# A minibinder against a bacterial CarD C-terminal domain-containing protein

## The starting design

The starting design was a 67-residue minibinder directed at a bacterial CarD C-terminal domain-containing protein.

Target sequence: MNLKVGDFVSGNGISIGEFLGIQELGIQGTDHFMKIKDSHKQAIHYLPVSSESNFRKLPSRSTITRNLGILKDEKAIDIGEIEGSRYNYFKAKLEKNEFKSEIEVFHDLQVLKRDKEATLGEKKLLNGLKEKLVYELGHILAKDSKEVEGMLELQ

Starting binder sequence: NKEVEDFIKDFKEPFDIYIYDPGGTAYKVLTAEEVKKMTPEELFERVKKTAKEAFKFDPDFWLSLLQ

Modelled complex:
């Protein structure tokens, strides 16, 4: 990933972080750290440079518009094809840290909840993912949480 | 000095400070309240000390495994 100072990223448990550059912290030659500003939690994070692969850049507005179209489908994306634990499948898909995958999982979890088939673990996963998406999209689109929640509702 | 200036330039207001190990575990080094009470030099030294501890290689441990 080609990060520049001022780029916004998501990953490593950070919903939205501003990349501030690389900081050497005085362990000879081996301790270069990514410096990430997380205004939501009011925190500065220092992560080893190897952690870069676990970040993604925030999606463009056009990417958001295209992927929110997924929510218009009355049918689930993956549910009918899942073998084994649904919870583990959704967790693994979210660990890819891809915006499209997050929308697809969010959609499937909403379908399960609508149909009264979501487990307690899946409801918790849905709520956490909803909070993350509302915050991220509110930031990108300059919209309040109520507006973004409306955009994320099943169609 | 330049190292401290580069370090502190982004602390316009106090923030909690986290350091991550290579495995991805986050350690809260300092709270925003603690940061408020420090000079830039004190803060930089504290963060460096904690980073060293998080990435401490223990050569005596590794030598014991090789024997």
């Amino acid at each position: 990933m080609n990060l520049k100072v001022g780029d916004f990223v998501s990953g490593n448990g950070i919903s939205i972080g501003e990349f501030l550059g690389i900081q050497e912290l005085g362990i000879q030659g081996t301790d270069h750290f990514m410096k990430i500003k997380d205004s939501h939690k009011q925190a500065i994070h220092y992560l080893p440079v190897s952690s870069e692969s676990n970040f993604r850049k925030l999606p463009s507005r056009s990417t958001i518009t295209r992927n929110l179209g997924i929510l218009k489908d009355e049918k689930a994306i993956d549910i009918g094809e899942i073998e084994g634990s649904r919870y583990n499948y959704f967790k693994a898909k979210l660990e890819k840290n891809e915006f499209k995958s997050e929308i697809e999982v969010f959609h499937d979890l909403q379908v399960l909840k609508r149909d009264k088939e979501a487990t307690l673990g899946e409801k918790k996963l849905l709520n956490g993912l909803k909070e993350k998406l509302v915050y991220e999209l509110g930031h990108i689109l300059a919209k309040d949480s109520k507006e973004v929640e409306g955009m994320l509702e099943l169609q | 000095n330049k190292e401290v200036e580069d370090f502190i330039k982004d602390f316009k207001e106090p923030f909690d400070i986290y350091i991550y190990d290579p495995g991805g575990t986050a350690y809260k080094v300092l709270t925003a309240e603690e940061v408020k009470k420090m000079t830039p030099e004190e803060l930089f030294e504290r963060v460096k000390k904690t980073a060293k501890e998080a990435f401490k290689f223990d050569p005596d441990f590794w030598l014991s495994l090789l024997q």

All structures and outcomes were computed, and no affinity was measured.

The binder's first strand paired with the target's strand edge, with Asp16, Tyr18 and Tyr20 making backbone hydrogen bonds to target Gln42, Ile44 and Tyr46. Phe15, just before this strand, lay across target Lys37 and Gln42 through Ile44. On one flank, Asp10 of binder helix 1 formed a salt bridge with target Lys35. On the other, helix 3 covered target Leu25, Ile27, Phe33 and Pro48.

Each candidate was made from, and compared with, the working design, meaning the best so far. All changes refer to binder residues.

## Helix 1 and the central strand

For the D10K variant, the predicted affinity declined. Asp10 had rested on target Leu20 and paired with Lys35, whereas lysine only grazed target Val5, Leu20 and Lys37. Replacing the salt bridge with a positive charge near these lysines was probably unfavorable.

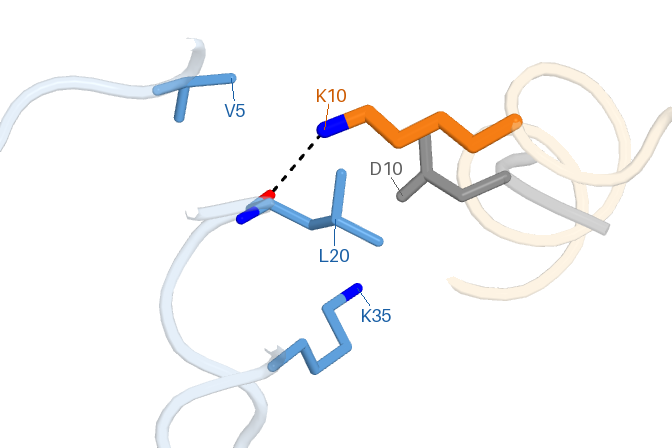
D10K near target Val5, Leu20 and Lys35, with the old side chain gray, the new one orange and target residues blue. These views use one predicted model apiece and draw its polar contacts as dashes; only those that persist from model to model count as bonds in the text.

With I19V/A26M, the binder likely ranked above the working design, and both changes were carried forward. Strand position 19 only brushed target Phe33 and Tyr46 with either side chain, and loop position 26 made no lasting contact. Binder Pro22 now rested on target Pro48, but the contacts did not clearly explain the gain.

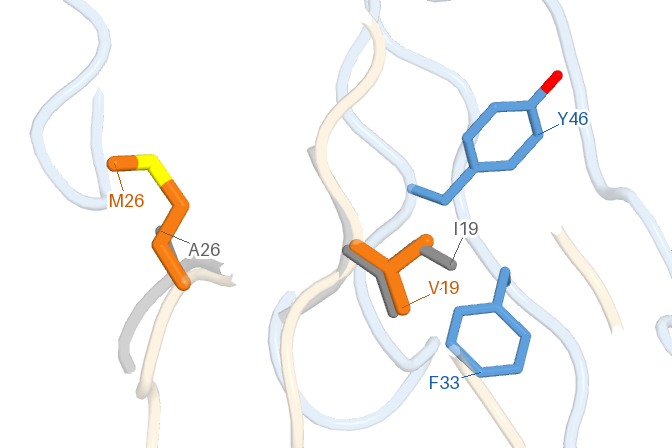
I19V/A26M with target Phe33 and Tyr46.

The calculations indicated that P22W disfavored complex formation. Pro22, in the loop after the strand, had lain against target Pro48, while tryptophan met Thr30 instead. The small, rigid proline may have suited both that contact and the loop's shape.

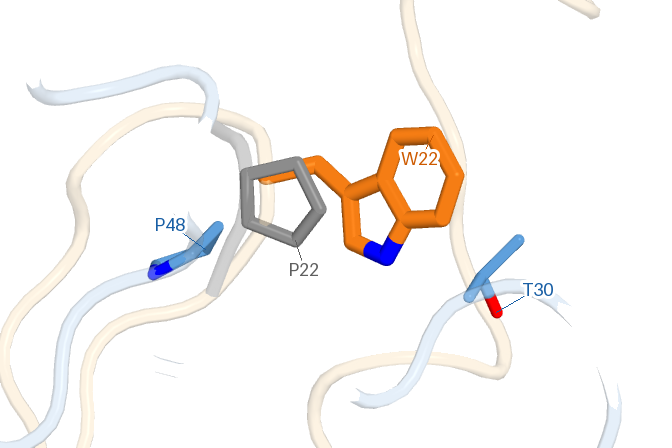
P22W with target Thr30 and Pro48.

For V19R/K48Y, the predicted affinity fell sharply. Val19 had lain near target Phe33 and Tyr46, and Lys48 of helix 3 against Leu25, but the candidate could not be placed reliably on the target. Arginine may have been hard to accommodate among the aromatic rings, although either change could have been responsible.

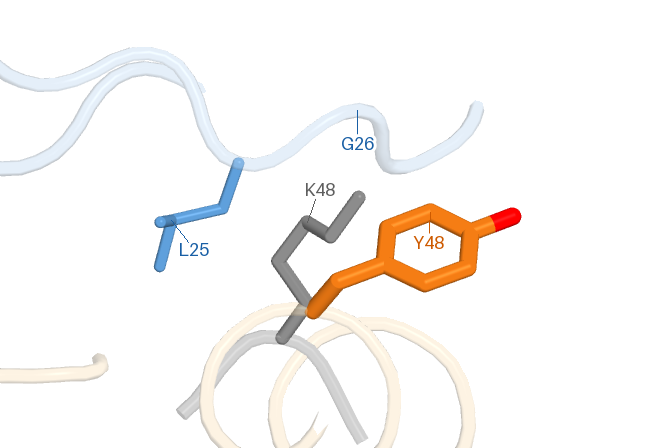
K48Y near target Leu25 and Gly26, with the variant superimposed on the earlier design's pose.

## Helix 3 and the flanking contacts

F44L/F55L was predicted to bind better than the working design and replaced it. Both positions lay in helix 3. Phe44 had skimmed target Gln23, Glu24 and Leu25, and leucine skimmed only Leu25. Position 55 kept target Phe33 and exchanged Pro48 for Asp31. The smaller side chains may have let the helix settle, since binder Ala51 regained contact with target Leu25 and Val19 packed against Tyr46.

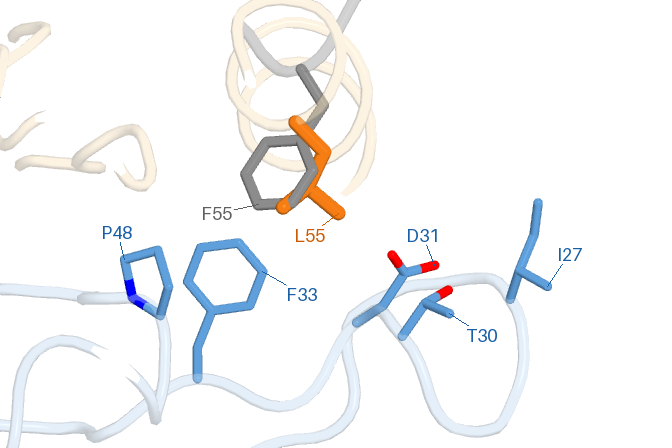
F55L with target Ile27, Thr30, Asp31, Phe33 and Pro48.

In the calculations, F7Y/Y18I was about neutral toward complex formation and was not retained. Tyr7 in helix 1 added a hydrogen bond to target Tyr46 and packing against Lys35. Ile18 lost the tyrosine's contact with target His45 but preserved the strand pairing. Gains and losses may have offset each other.

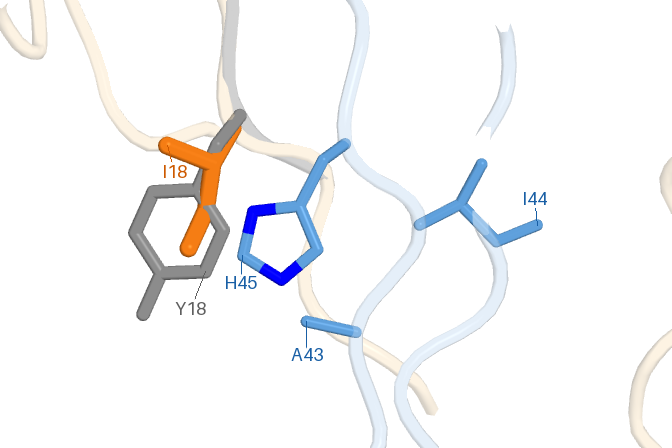
Y18I with target Ala43, Ile44 and His45.

For P22A/L55P, the modelled affinity dropped steeply. Ala22 scarcely reached target Pro48, and Pro55 lost the leucine's contacts with Asp31 and Phe33. Proline lacks a backbone amide hydrogen and may also have distorted helix 3, though the two changes were not separated.

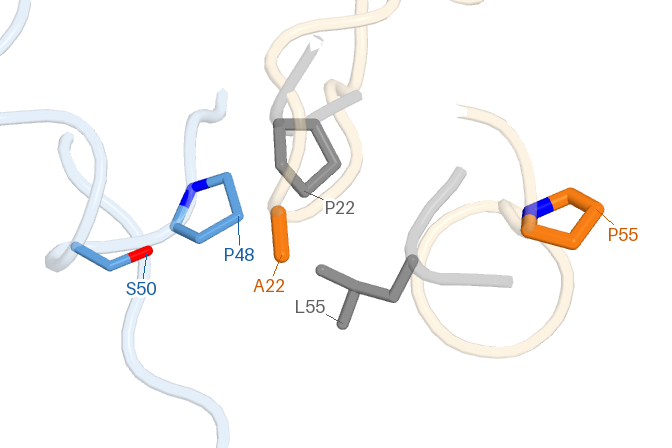
L55P/P22A near target Pro48 and Ser50, with the old binder superimposed on the new pose.

With K52E, the binder likely outranked the working design, and the change was kept. Lys52 in helix 3 had no persistent target contact by this stage, and glutamate only approached target Gly26. Direct contacts did not account for the improvement, which might have reflected surface charge or helix stability.

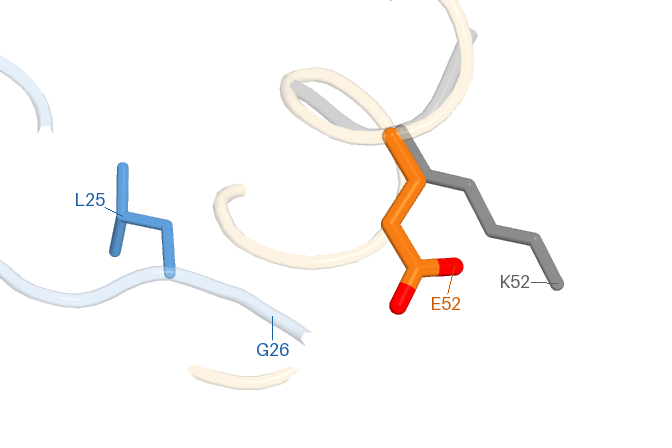
K52E near target Leu25 and Gly26.

The calculations suggested that D10N/L44F hindered complex formation. Neutral Asn10 lost the salt bridge to target Lys35 and most of its contact with Leu20. The restored Phe44 reached target Leu25, but binder Ala51 lost that same partner. The missing charge was a plausible cause, as with D10K.

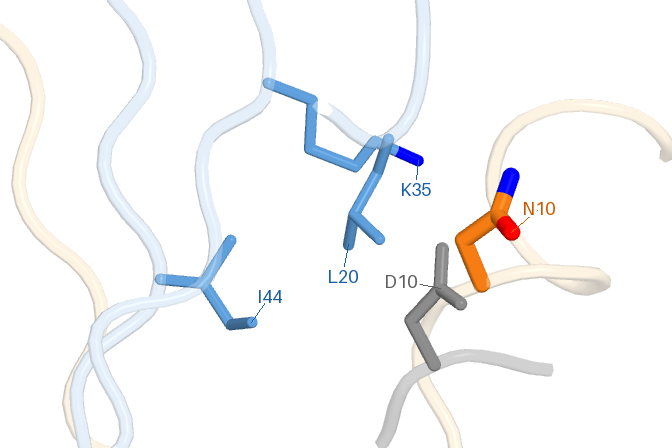
D10N with target Leu20, Lys35 and Ile44.

## The paired strand and its surroundings

For Y20T/L44F, the predicted affinity decreased. Thr20 kept the backbone pairing with target Tyr46 and the contact with Leu47, but lost the tyrosine's hydrogen bond and packing with His45. Phe44 again gained target Leu25 as Ala51 lost it, so either change may have contributed.

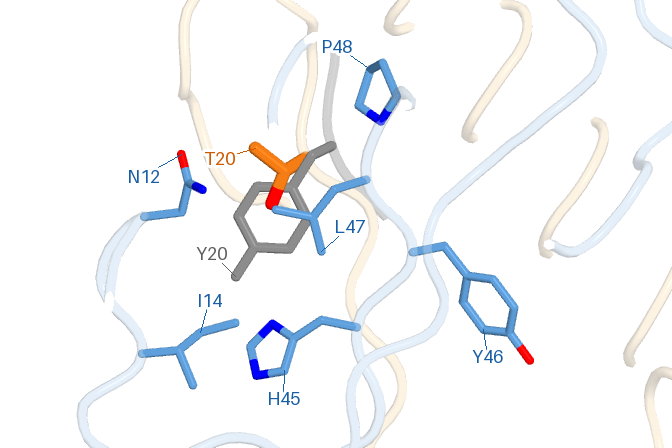
Y20T with target Asn12, Ile14 and His45 through Pro48.

With D6S/Y20T, the binder likely ranked far below the working design. Asp6 in helix 1 had made no stable contact, and serine only brushed target Gln23 and Lys35. Thr20 again gave up target His45, and binder Met26 now touched it. The repeated decline pointed to a role for the tyrosine, although the contacts did not explain the steeper fall.

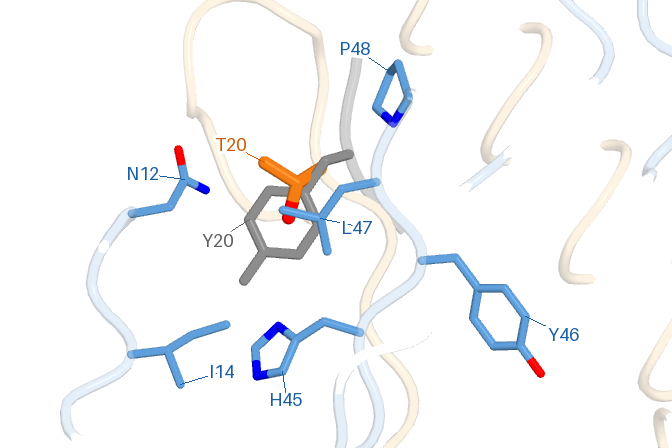
Y20T beside target Asn12, Ile14, His45, Tyr46, Leu47 and Pro48.

By calculation, F15A/D60K left complex formation essentially unchanged and was not adopted. Ala15 kept target Gln42 and Ala43 but lost Lys37 and Ile44, while position 60 in helix 4 made no steady contact in either form. Binder Tyr18 gained a hydrogen bond to target Lys41. Despite its broad footprint, the ring at position 15 appeared dispensable in this combination.

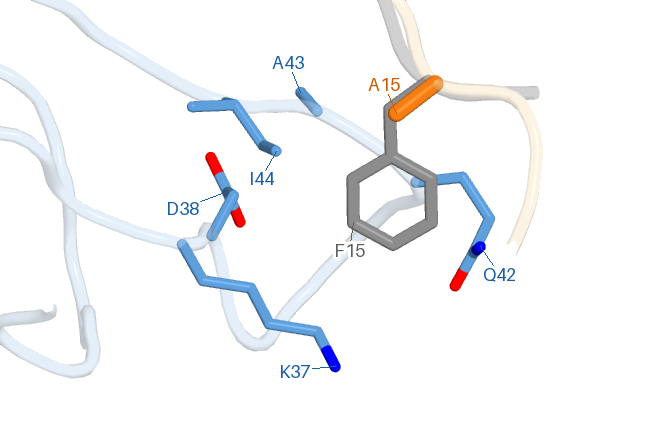
F15A with target Lys37, Asp38, Gln42, Ala43 and Ile44.

For F15Y/Y20E, the predicted affinity declined substantially. Tyr15 kept all the phenylalanine's partners. Glu20 formed hydrogen bonds to target Asn12 and His45 but no longer packed against the histidine. As with threonine, the loss of aromatic packing may have mattered, and polar contacts did not appear to replace it.

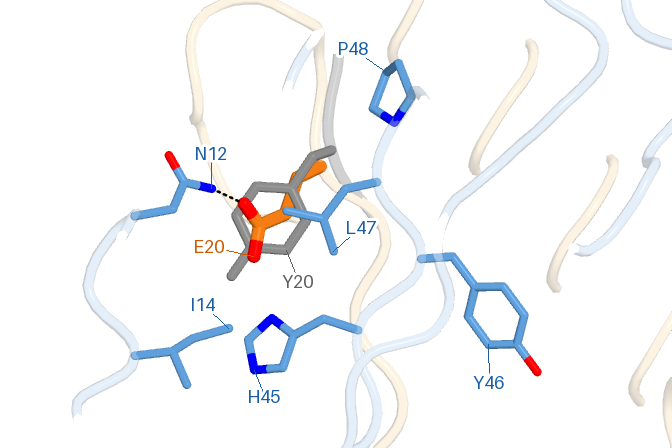
Y20E with target Asn12, Ile14 and His45 through Pro48.

L30M was expected to bind less well than the working design. Neither side chain at this position in the second strand made steady contact with the target. The interface offered no explanation, though an effect on the binder's own packing was possible.

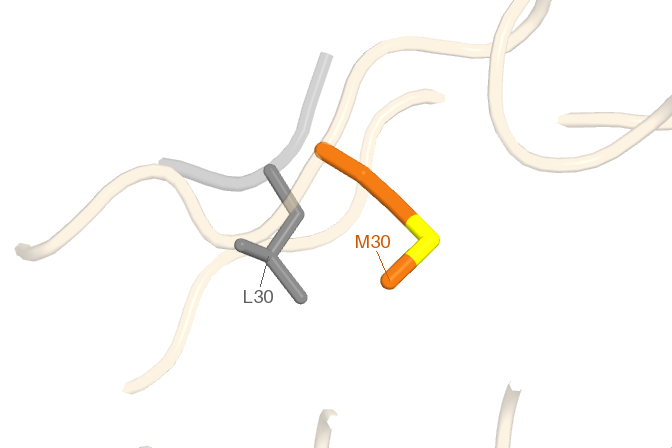
L30M, with no target residue close enough to be drawn.

The calculations indicated that F15T/K48L strongly disfavored complex formation. Thr15 kept only target Gln42 and Ala43, and Leu48 rested on Leu25 as lysine had. Binder Phe7 lost its backbone hydrogen bond to target Lys35. Alanine at position 15 had shed the same partners without a net penalty, so threonine's branched shape or the change at 48 may have mattered more than the missing ring.

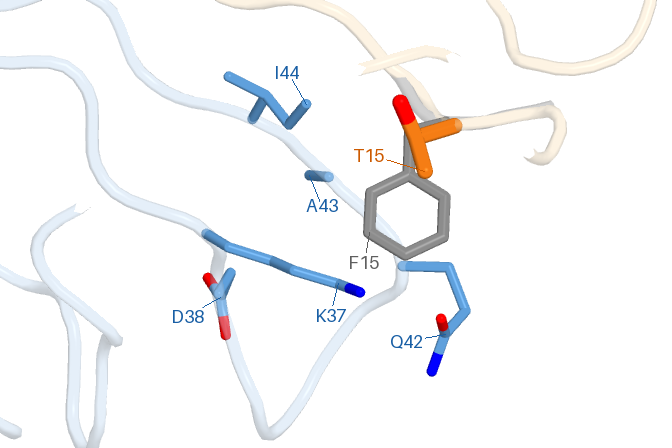
F15T with target Lys37, Asp38, Gln42, Ala43 and Ile44.

For F15P/D16E, the computed affinity weakened. Pro15 touched only target Ala43 and Ile44, and Glu16 kept its backbone pairing but lost contact with Ala43. The binder shifted, and its Asp10 no longer packed against target Leu20 or Lys35. Proline may have altered the entry into the strand, but its effect was not isolated.

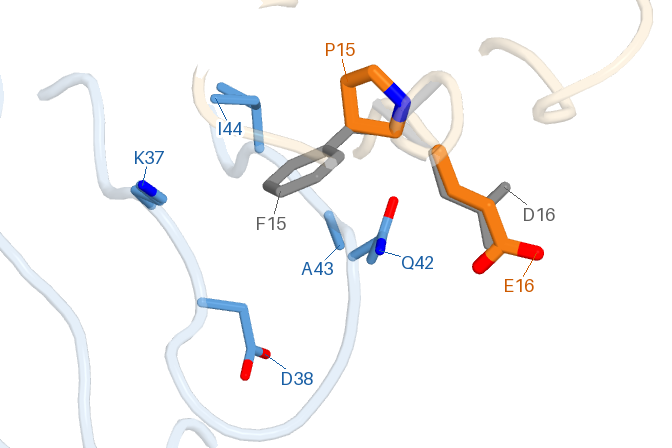
F15P/D16E with target Lys37, Asp38, Gln42, Ala43 and Ile44.

## Around target Tyr46 and Lys35

With Y18I/V47M, the binder likely ranked alongside the working design, which stayed in place. Ile18 again lost target His45 while keeping Ala43 and the backbone pairing. Met47 in helix 3 covered target Leu25 and Tyr46 as valine had. Both positions seemed to tolerate another hydrophobic side chain.

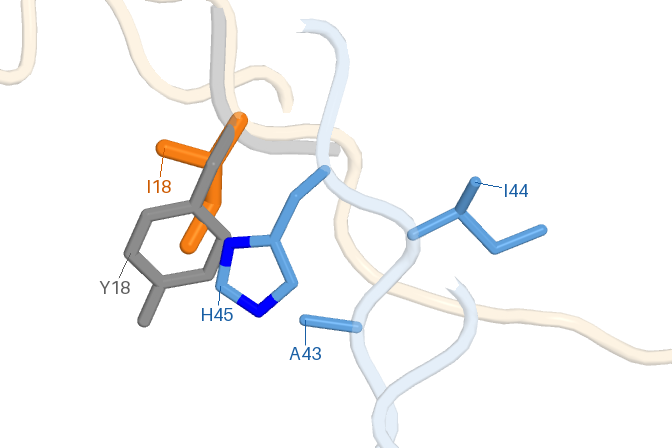
Y18I with target Ala43, Ile44 and His45.

In the calculations, I17V/V19L made complex formation less favorable. Val17 retained target Tyr46, and Leu19 pressed more firmly on Phe33 and Tyr46. However, binder Phe7 lost its hydrogen bond to target Lys35, and Asp16 its contact with Ala43. Redistributing bulk along the strand may have disturbed the neighboring fit.

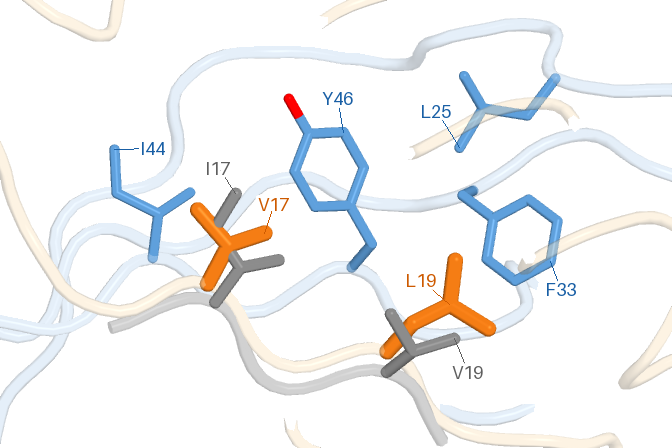
V19L/I17V with target Leu25, Phe33, Ile44 and Tyr46.

For D10N alone, the predicted affinity fell markedly. Asparagine lost the salt bridge and all steady contact with target Leu20 and Lys35, and binder Phe7 lost its hydrogen bond to that lysine. Because asparagine is nearly the size of aspartate, the charge was probably decisive. Why the decline exceeded that of D10N/L44F was unclear.

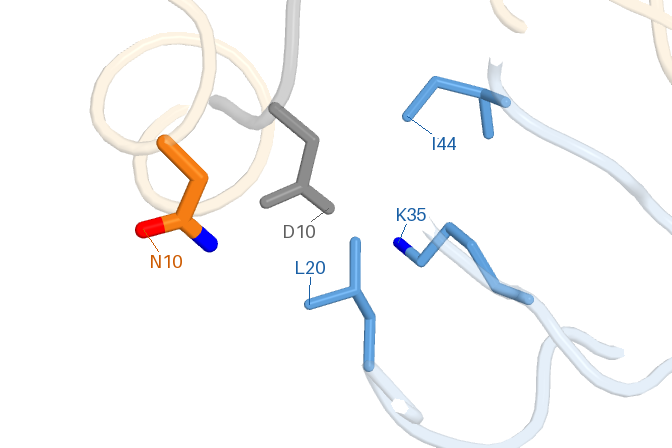
D10N with target Leu20, Lys35 and Ile44.

## The resulting interface

The best design overall carried I19V/A26M/F44L/F55L/K52E. It was predicted to bind far better than the starting design, with a confidently modelled interface.

Final binder sequence: NKEVEDFIKDFKEPFDIYVYDPGGTMYKVLTAEEVKKMTPEELLERVKKTAEEALKFDPDFWLSLLQ

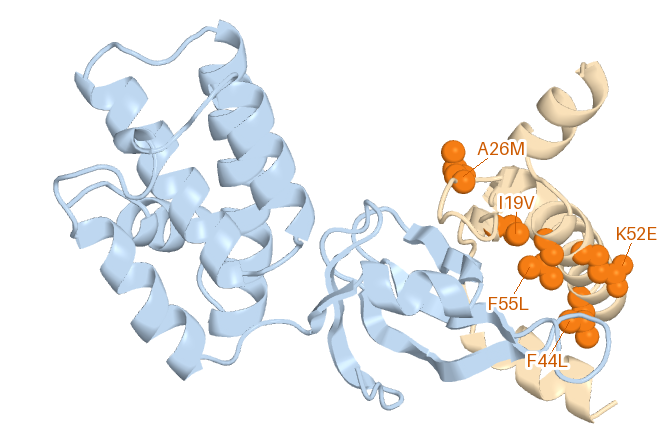
The final complex, with the target pale blue, the binder pale orange and side chains that differ from the start shown as orange spheres.

The predictions favored a binder that paired its strand with target Gln42, Ile44 and Tyr46 and supported this pairing from both sides. The clearest side-chain requirement was a negative charge at binder position 10, facing target Lys35. Tyr20 against target His45 and Leu47 also appeared important, although it was never changed alone. Pro22 was preferred in the following loop, where the backbones of Pro22 and Gly24 ultimately formed hydrogen bonds with target Ser50 and Asn12.

Around target Leu25, Phe33 and Tyr46, the favored designs used modest hydrophobic side chains: Ile17, Val19, Val47, Ala51 and Leu55. Leu44, Met26, Leu30 and Glu52 were also worth keeping, despite making little direct contact. Position 18 tolerated isoleucine, and position 15 tolerated alanine in one combination. The predictions argued against neutralizing or reversing Asp10, replacing the ring of Tyr20 with threonine or glutamate, and placing tryptophan at 22. With less certainty, because those changes came in pairs, they also disfavored arginine or leucine at 19, threonine or proline at 15, replacement of Lys48, and proline at 55.